# Nanobody designs against a Kroppenstedtia eburnea PIN family protein

The target is a putative toxin-antitoxin system toxin component, PIN family, from Kroppenstedtia eburnea.

Target sequence: MSENQFRVLVDTSALISAMLFRGESRKFLETILEKHRLVLSTFIISETSRVVAKKFPDQLGFWDRQLSQMSFELVYTPEDFSQLDLPQIRDENDLPILASAVISQPDLIVTGDKDFKSPEIQEYFAIYTPGEFLRFFESEE

Starting nanobody, numbered sequentially along the chain: QVQLQESGGGLVQPGGSLRLSCAASGTIGYKSLLGWYRQAPGKERELVASILSDIMPNYAESVEGRFTISRDNVKNTLYLQMNSLKPEDTAMYYCRDSRTGSWGQGTQVTVSS

A model of the two together, with the target as the first chain:
Amino acid sequence: MSENQFRVLVDTSALISAMLFRGESRKFLETILEKHRLVLSTFIISETSRVVAKKFPDQLGFWDRQLSQMSFELVYTPEDFSQLDLPQIRDENDLPILASAVISQPDLIVTGDKDFKSPEIQEYFAIYTPGEFLRFFESEE
Amino acid sequence: QVQLQESGGGLVQPGGSLRLSCAASGTIGYKSLLGWYRQAPGKERELVASILSDIMPNYAESVEGRFTISRDNVKNTLYLQMNSLKPEDTAMYYCRDSRTGSWGQGTQVTVSS
């Protein structure tokens, strides 16, 4: 039986969904926090906070408190990606997440964004949706 | 530094089965993303299946339900069980360790009616 921890990078929309809502969205994050290692980048923290402030302003205080109580590995995402050897991605808005993954070298990435399931990206990274991740670990019996 | 060796390819009739093996010369980390790729003549190499650890497989749509990827961390071996083989599965099959970028030398699978 493997008891090894995975380093799991979680993208912005998956993190927001997991932290602000209950149910299956929350369960995958709880599994990471309990049994694995959450990896976040400075871009992911900045972007999720910006989105929460804009779209869910009444929950910003809750967001800040939850984030401060979580244990995670923090990785710096530079603003300039030109020196990184990044796989091609169709949507340039996904480049900071991809850069975060290249820098942090997680064991896997949790995202609902289908653009990450392209052949070019899957050559380098294990990509799973929150639902896929949960099913793999929830079915331990 | 890890060297990979595929075996188990061959000639098989449509509907048949084959099991490919990929032996590693050193310890494969349990957190390595391992995969099977294939390349048919005149086509680009494509991902067939990948697995993280021994529990998190992914499959190309064209093989889902027919192929099963697995790994044995004690034997340092990656497997691909291929059932219900079709002529379009004919290709050179390669294993790959994504962390090192290592490729095997390939094993030929030919499905001929």

All structures and binding effects described here are predicted by computation, and none has been measured in a laboratory.

## CDR1 and CDR2 beside the target's N-terminus

The first design changes Tyr30 to Ile in CDR1 and Met56 to Leu in CDR2. Tyr30 lies against target Asn4 and Phe6, hydrogen bonding to Asn4 and the Gln5 backbone. Met56 nestles among target Leu108, Tyr128, Phe136 and Phe137, and its backbone bonds to Tyr128. The pair is expected to hurt badly, so the starting sequence remains the incumbent. No reliable bound structure emerges. Branched leucine may fit the aromatic cluster less well than flexible methionine, but either edit could be responsible.

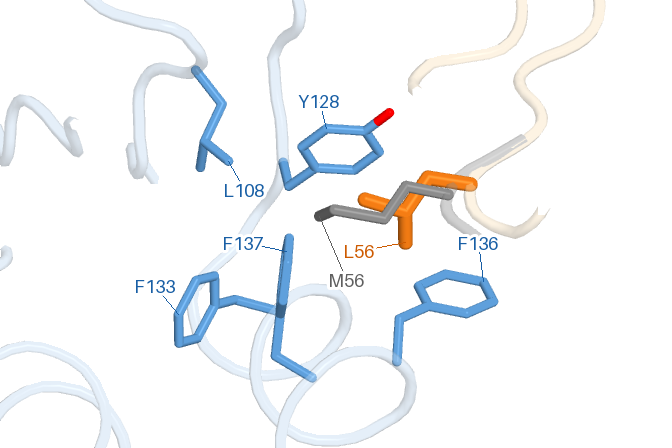
Met56 to Leu near target Leu108, Tyr128, Phe136 and Phe137, with the old side chain gray, the new one orange and target residues blue. Throughout, dashed lines are the polar contacts of just the one model drawn; a bond that most other predictions lack is treated as absent in the text.

The next edit is Ser53 to Asp, at a CDR2 position resting on target Phe6. It is expected to help, and this design becomes the incumbent. Asp53 keeps the Phe6 contact and adds hydrogen bonds to target Ser2 and Asn4, although binder Lys31 loses its bond to the target's Gln5 backbone. The carboxylate probably suits the hydrogen bond donors of this polar segment.

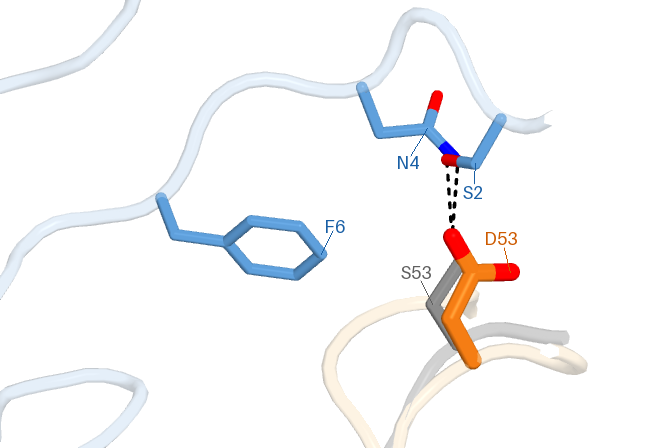
Ser53 to Asp beside target Ser2, Asn4 and Phe6.

## The target surface from Gln122 to Tyr128

Asn58 to Gln in CDR2 comes together with Ser98 to Ala in CDR3. The original residues hydrogen bond to the target backbone, Asn58 at Ile127 and Ser98 at Glu123. This combination is expected to hurt considerably and is dropped. Gln58 leans on target Tyr128, Ala98 only grazes Glu123, and both bonds disappear. Binder Tyr30 also loses contacts along the target's N-terminus. Giving up both polar anchors at once may be the cost.

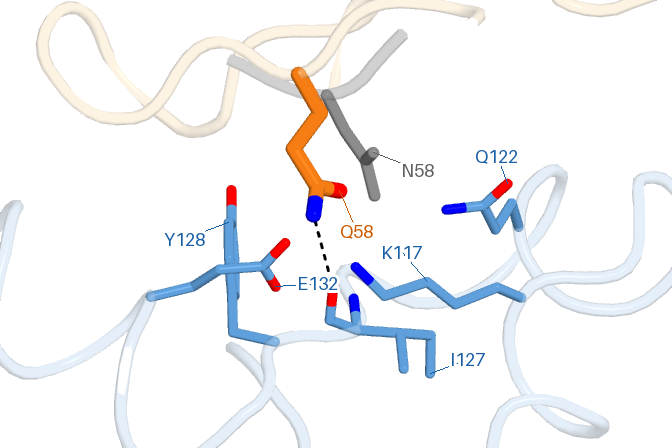
Asn58 to Gln near target Gln122, Ile127 and Tyr128.

In CDR1, Leu33 sits against target Phe125 and Ala126. Changing Leu33 to Phe is expected to hurt, and the incumbent stands. The ring reaches the same residues and finds no new partner, while binder Tyr30 loses its contacts with target Gln5 and Phe6, and binder Lys31 moves in. The extra bulk may disturb how CDR1 settles.

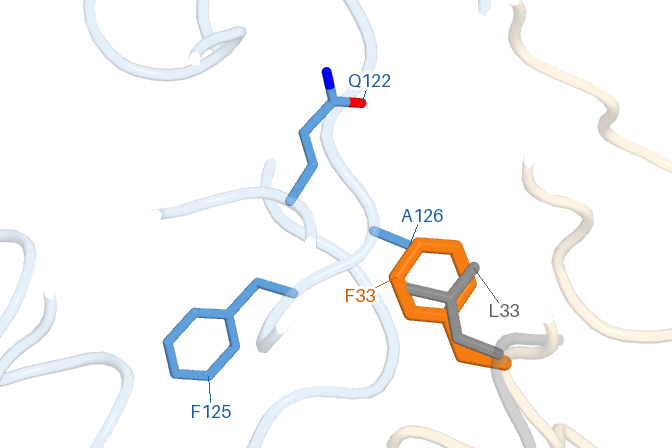
Leu33 to Phe beside target Gln122, Phe125 and Ala126.

Another design takes Leu33 to Lys, at the same Phe125 and Ala126 contact, and Ile55 to Phe, where CDR2 meets target Phe137. Together they are expected to hurt severely, and neither is kept. The model finds no dependable docking arrangement. A charge on the nonpolar patch under position 33 is a plausible cause, though this design cannot separate the edits.

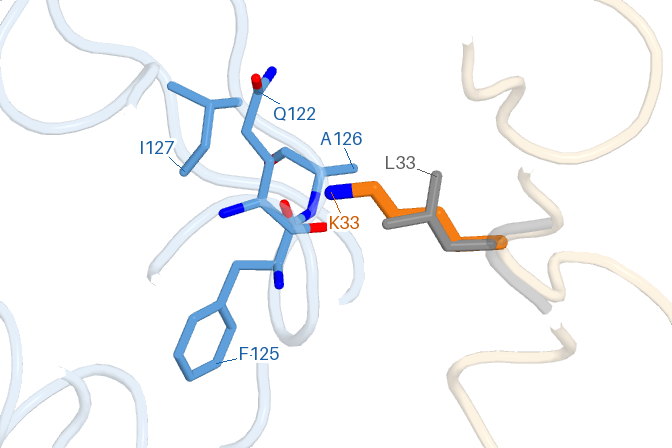
Leu33 to Lys, overlaid on the earlier pose, near target Phe125, Ala126 and Ile127.

Gly29 to Ser, at a CDR1 position with no consistent target contact, is combined with Asn58 to Gln, at the bond to the target's Ile127 backbone. The pair is expected to help, and both edits enter the incumbent. Ser29 makes no lasting contact either. This time Gln58 keeps the Ile127 bond while also resting on target Tyr128, and binder Met56 picks up contact with target Leu108. The longer amide may add packing, and serine may restrain the loop, but neither effect is isolated.

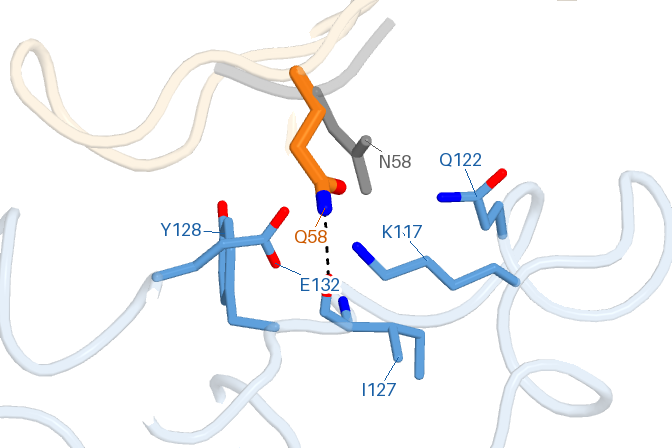
Asn58 to Gln with target Lys117, Gln122, Ile127 and Tyr128.

## The Phe136 and Phe137 helix and the nonpolar center

Ile55 to Phe is now paired with Ser98 to Ala. Ile55 touches target Phe137, and Ser98 bonds to the target's Glu123 backbone. These edits are expected to help, giving a new incumbent. Phe55 spans target Ser2, Phe136 and Phe137, while Ala98 brushes Glu123 and Tyr124. Binder Gln58 gains a hydrogen bond to target Gln122, and Met56 loses its touch on target Leu108. Broader aromatic packing plausibly outweighs the lost serine bond. Both edits appeared earlier in rejected pairs, which shows how little a pair reveals about each member.

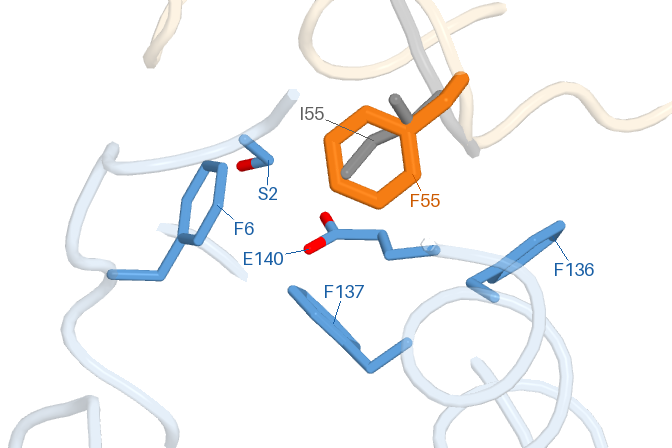
Ile55 to Phe near target Ser2, Phe6, Phe136 and Phe137.

Leu33 to Gln and Phe55 to Pro alter the contact with target Phe125 and Ala126 and the contact with target Ser2, Phe136 and Phe137, respectively. This design is expected to hurt greatly and is set aside. Gln33 bonds to the Ala126 backbone but leaves Phe125, and Pro55 scarcely reaches Phe136. Nearby, binder Met56 loses target Phe6 and binder Pro57 loses Phe136. A new hydrogen bond apparently cannot replace so much nonpolar packing, and proline may also distort CDR2.

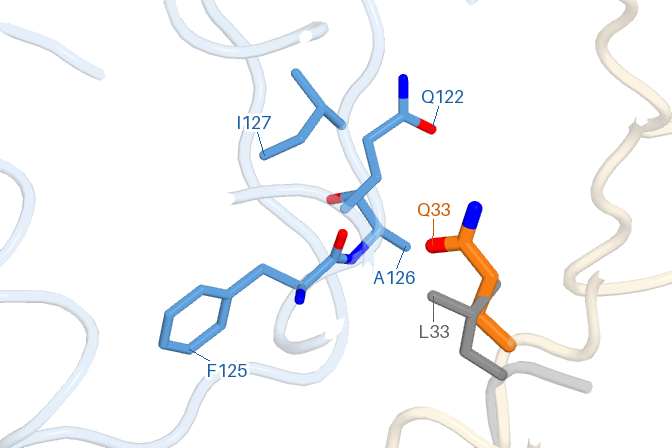
Leu33 to Gln near target Phe125, Ala126 and Ile127.

The following design makes Leu52 to Ser and Ala98 to His. Leu52, in CDR2, is surrounded by target Phe6, Leu108, Ala126 and Tyr128, whereas Ala98 lightly touches target Glu123 and Tyr124. The prediction is that the pair hurts badly, leaving the incumbent in place. No trustworthy complex forms in the model. Serine could leave a hydrophobic pocket unfilled, histidine could crowd the target helix, or both.

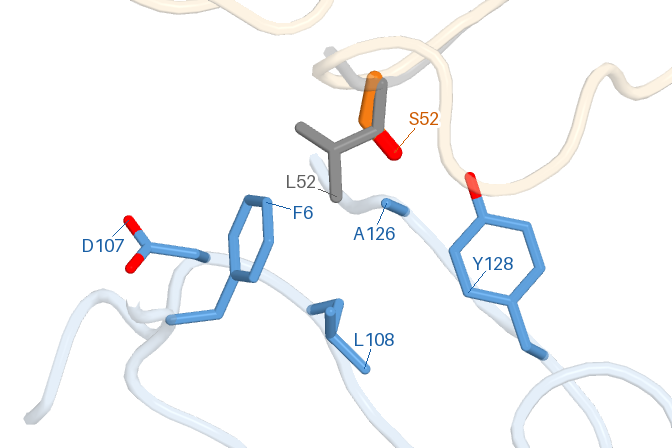
Leu52 to Ser, overlaid on the earlier pose, among target Phe6, Leu108, Ala126 and Tyr128.

## Positions 30, 52 and 58 across the binding face

Tyr30 to Thr and Gln58 to Trp act at opposite sides of the interface. Tyr30 covers target Asn4 and Phe6 and bonds to the Gln5 backbone. Gln58 bonds to target Gln122 and the Ile127 backbone and rests on Tyr128. The edits are expected to hurt and are not adopted. Thr30 only skims the target's N-terminal segment, while Trp58 bonds to the target's Lys117 backbone and lies against Pro119 and Gln122. The binder shifts, and Asp53 loses target Asn4 and Phe6. The large indole may gain its contacts by pulling CDR2 out of place.

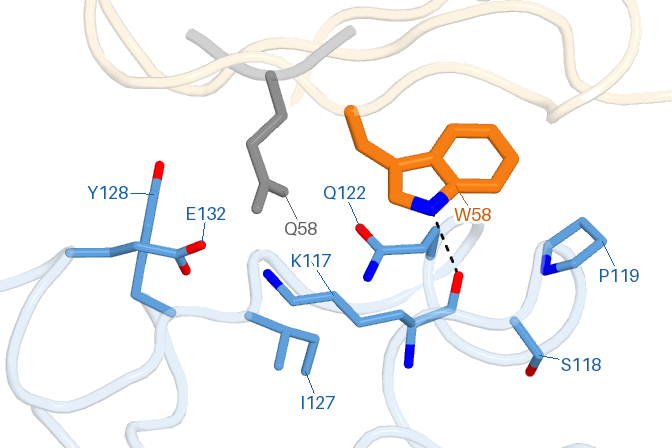
Gln58 to Trp near target Lys117, Pro119, Gln122 and Ile127.

Leu52 to Arg is a single edit in the pocket lined by target Phe6, Leu108, Ala126 and Tyr128. It is expected to hurt severely, so leucine stays. The prediction gives no convincing bound arrangement. Target Asp107 is nearby, but a long, charged side chain probably cannot be accommodated among these nonpolar groups. The earlier serine result is consistent with a need for hydrophobic filling here.

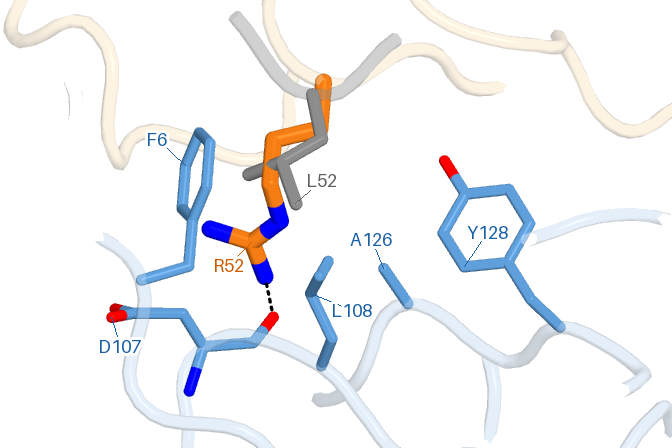
Leu52 to Arg with target Phe6, Asp107, Leu108, Ala126 and Tyr128.

Tyr30 to Asn, also made alone, replaces the ring that contacts target Asn4, Gln5 and Phe6. It is expected to make little difference, and the incumbent keeps tyrosine. Asn30 bonds to the target's Glu3 backbone, and binder Lys31 takes up contacts with target Gln5 and Phe6. Binder Asp53 loses its bond to target Asn4, and Phe55 leaves target Ser2. This edge seems able to trade one set of contacts for another.

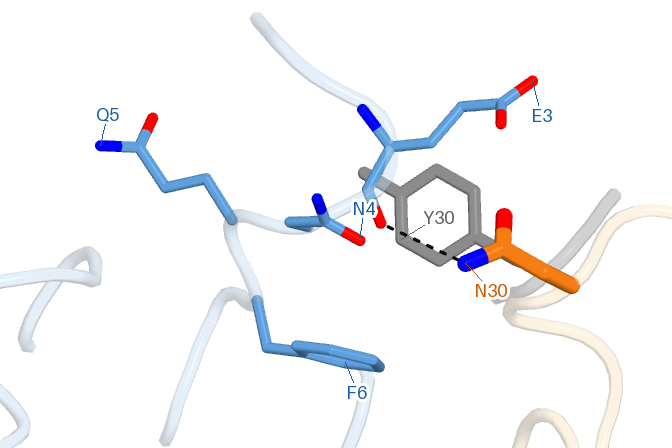
Tyr30 to Asn beside target Glu3, Asn4, Gln5 and Phe6.

Tyr30 to Leu and Gln58 to Val put aliphatic groups where tyrosine bonds to the target's Gln5 backbone and glutamine to target Gln122 and Ile127. The pair is expected to hurt a great deal and is discarded. Leu30 touches target Asn4 and Val58 touches Tyr128, but those hydrogen bonds are gone. Binder Lys31 again moves onto target Gln5 and Phe6. Since position 30 tolerates asparagine, suspicion falls on valine, although position 30 may itself need a polar group.

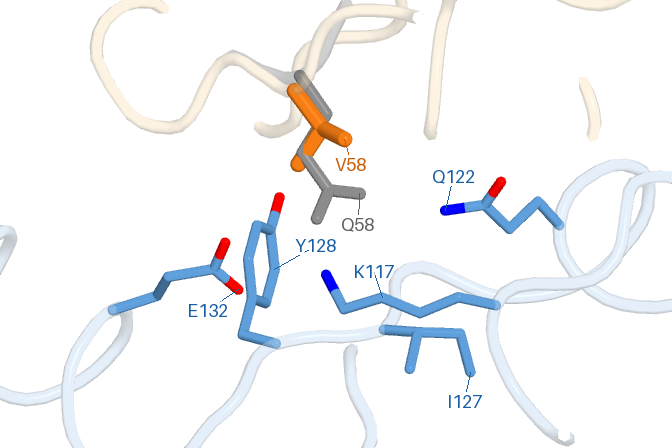
Gln58 to Val near target Gln122, Ile127 and Tyr128.

## CDR3 and the Glu123 helix

Thr100 to Ser changes a CDR3 residue with no persistent target contact. It is expected neither to help nor to hurt appreciably, and threonine is retained. Ser100 also stays clear of the target. The bond from binder Gln58 to target Gln122 disappears, suggesting that it contributes little.

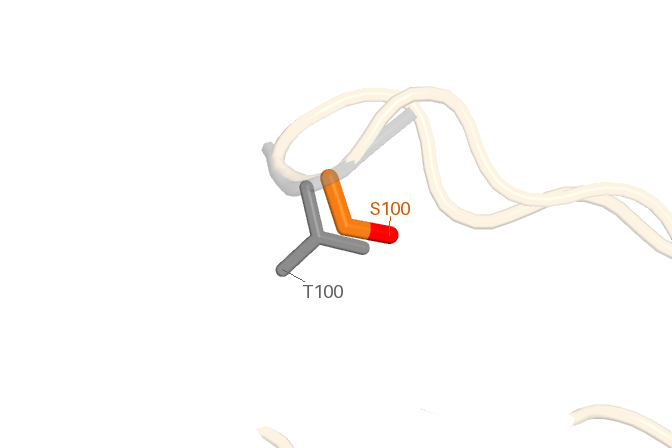
Thr100 to Ser, with no target residue close enough to draw.

Asp53 to Gly accompanies Ala98 to Ser. Asp53 bonds to target Asn4 and rests on Phe6, while Ala98 just reaches target Glu123 and Tyr124. This design is expected to hurt substantially, and the incumbent holds. Ser98 recovers its bond to the Glu123 backbone, but Gly53 has no stable contact, and binder Tyr30 and Phe55 lose contacts at the target's N-terminus. Removing aspartate is the likelier cause, since earlier incumbents carried Ser98.

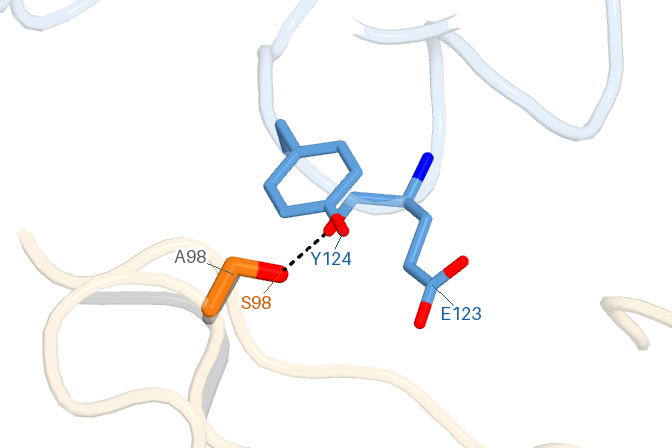
Ala98 to Ser beside target Glu123 and Tyr124.

Ala98 to Trp places a large ring where a methyl group grazes target Glu123 and Tyr124. The edit is expected to hurt badly and is not kept. No credible complex is predicted. There is probably too little room against this helix, which would also fit the histidine result.

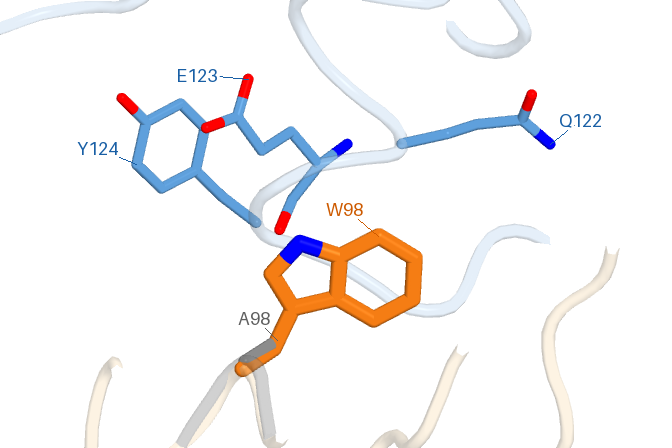
Ala98 to Trp, overlaid on the earlier pose, beside target Gln122, Glu123 and Tyr124.

## The interface as a whole

The best design carries Gly29 to Ser, Ser53 to Asp, Ile55 to Phe, Asn58 to Gln and Ser98 to Ala. It is expected to bind far better than the starting nanobody, and its interface is modelled with confidence.

Its sequence: QVQLQESGGGLVQPGGSLRLSCAASGTISYKSLLGWYRQAPGKERELVASILDDFMPQYAESVEGRFTISRDNVKNTLYLQMNSLKPEDTAMYYCRDARTGSWGQGTQVTVSS

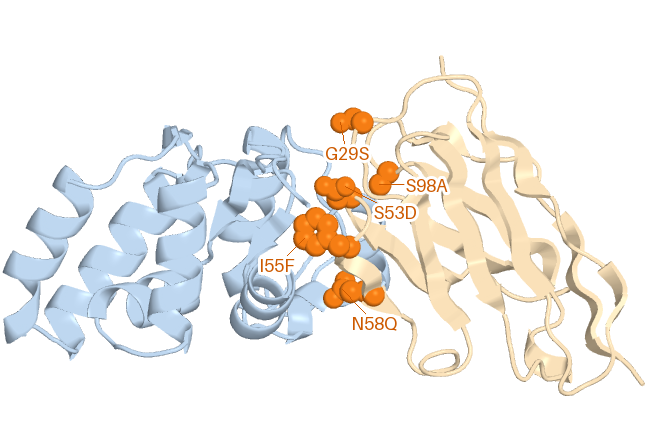
The final complex, with the target pale blue, the binder pale orange and side chains that differ from the start as orange spheres.

The predictions favor a hydrophobic center built mainly from CDR2. Binder Leu52 fills the pocket at target Phe6, Leu108, Ala126 and Tyr128, while Phe55, Met56 and Pro57 cover the helix bearing target Phe136 and Phe137. Binder Leu33 suits target Phe125 and Ala126 better than a bulkier ring does.

Around that center, the predictions favor polar groups: aspartate at binder position 53 for target Asn4, an amide at 58 for the target's Ile127 backbone, and tyrosine or asparagine at 30. Binder Lys31 and Arg99 form salt bridges with target Asp107, and Arg96 with target Glu123, though no edit tests them. Binder position 98 appears to need a small side chain.

The clearest things to avoid in the binder are arginine at 52, tryptophan at 98 and phenylalanine at 33, each tested alone. Paired edits also argue, less firmly, against polar residues at 33 or 52, proline at 55, glycine at 53 and replacing Met56 or the amide at 58.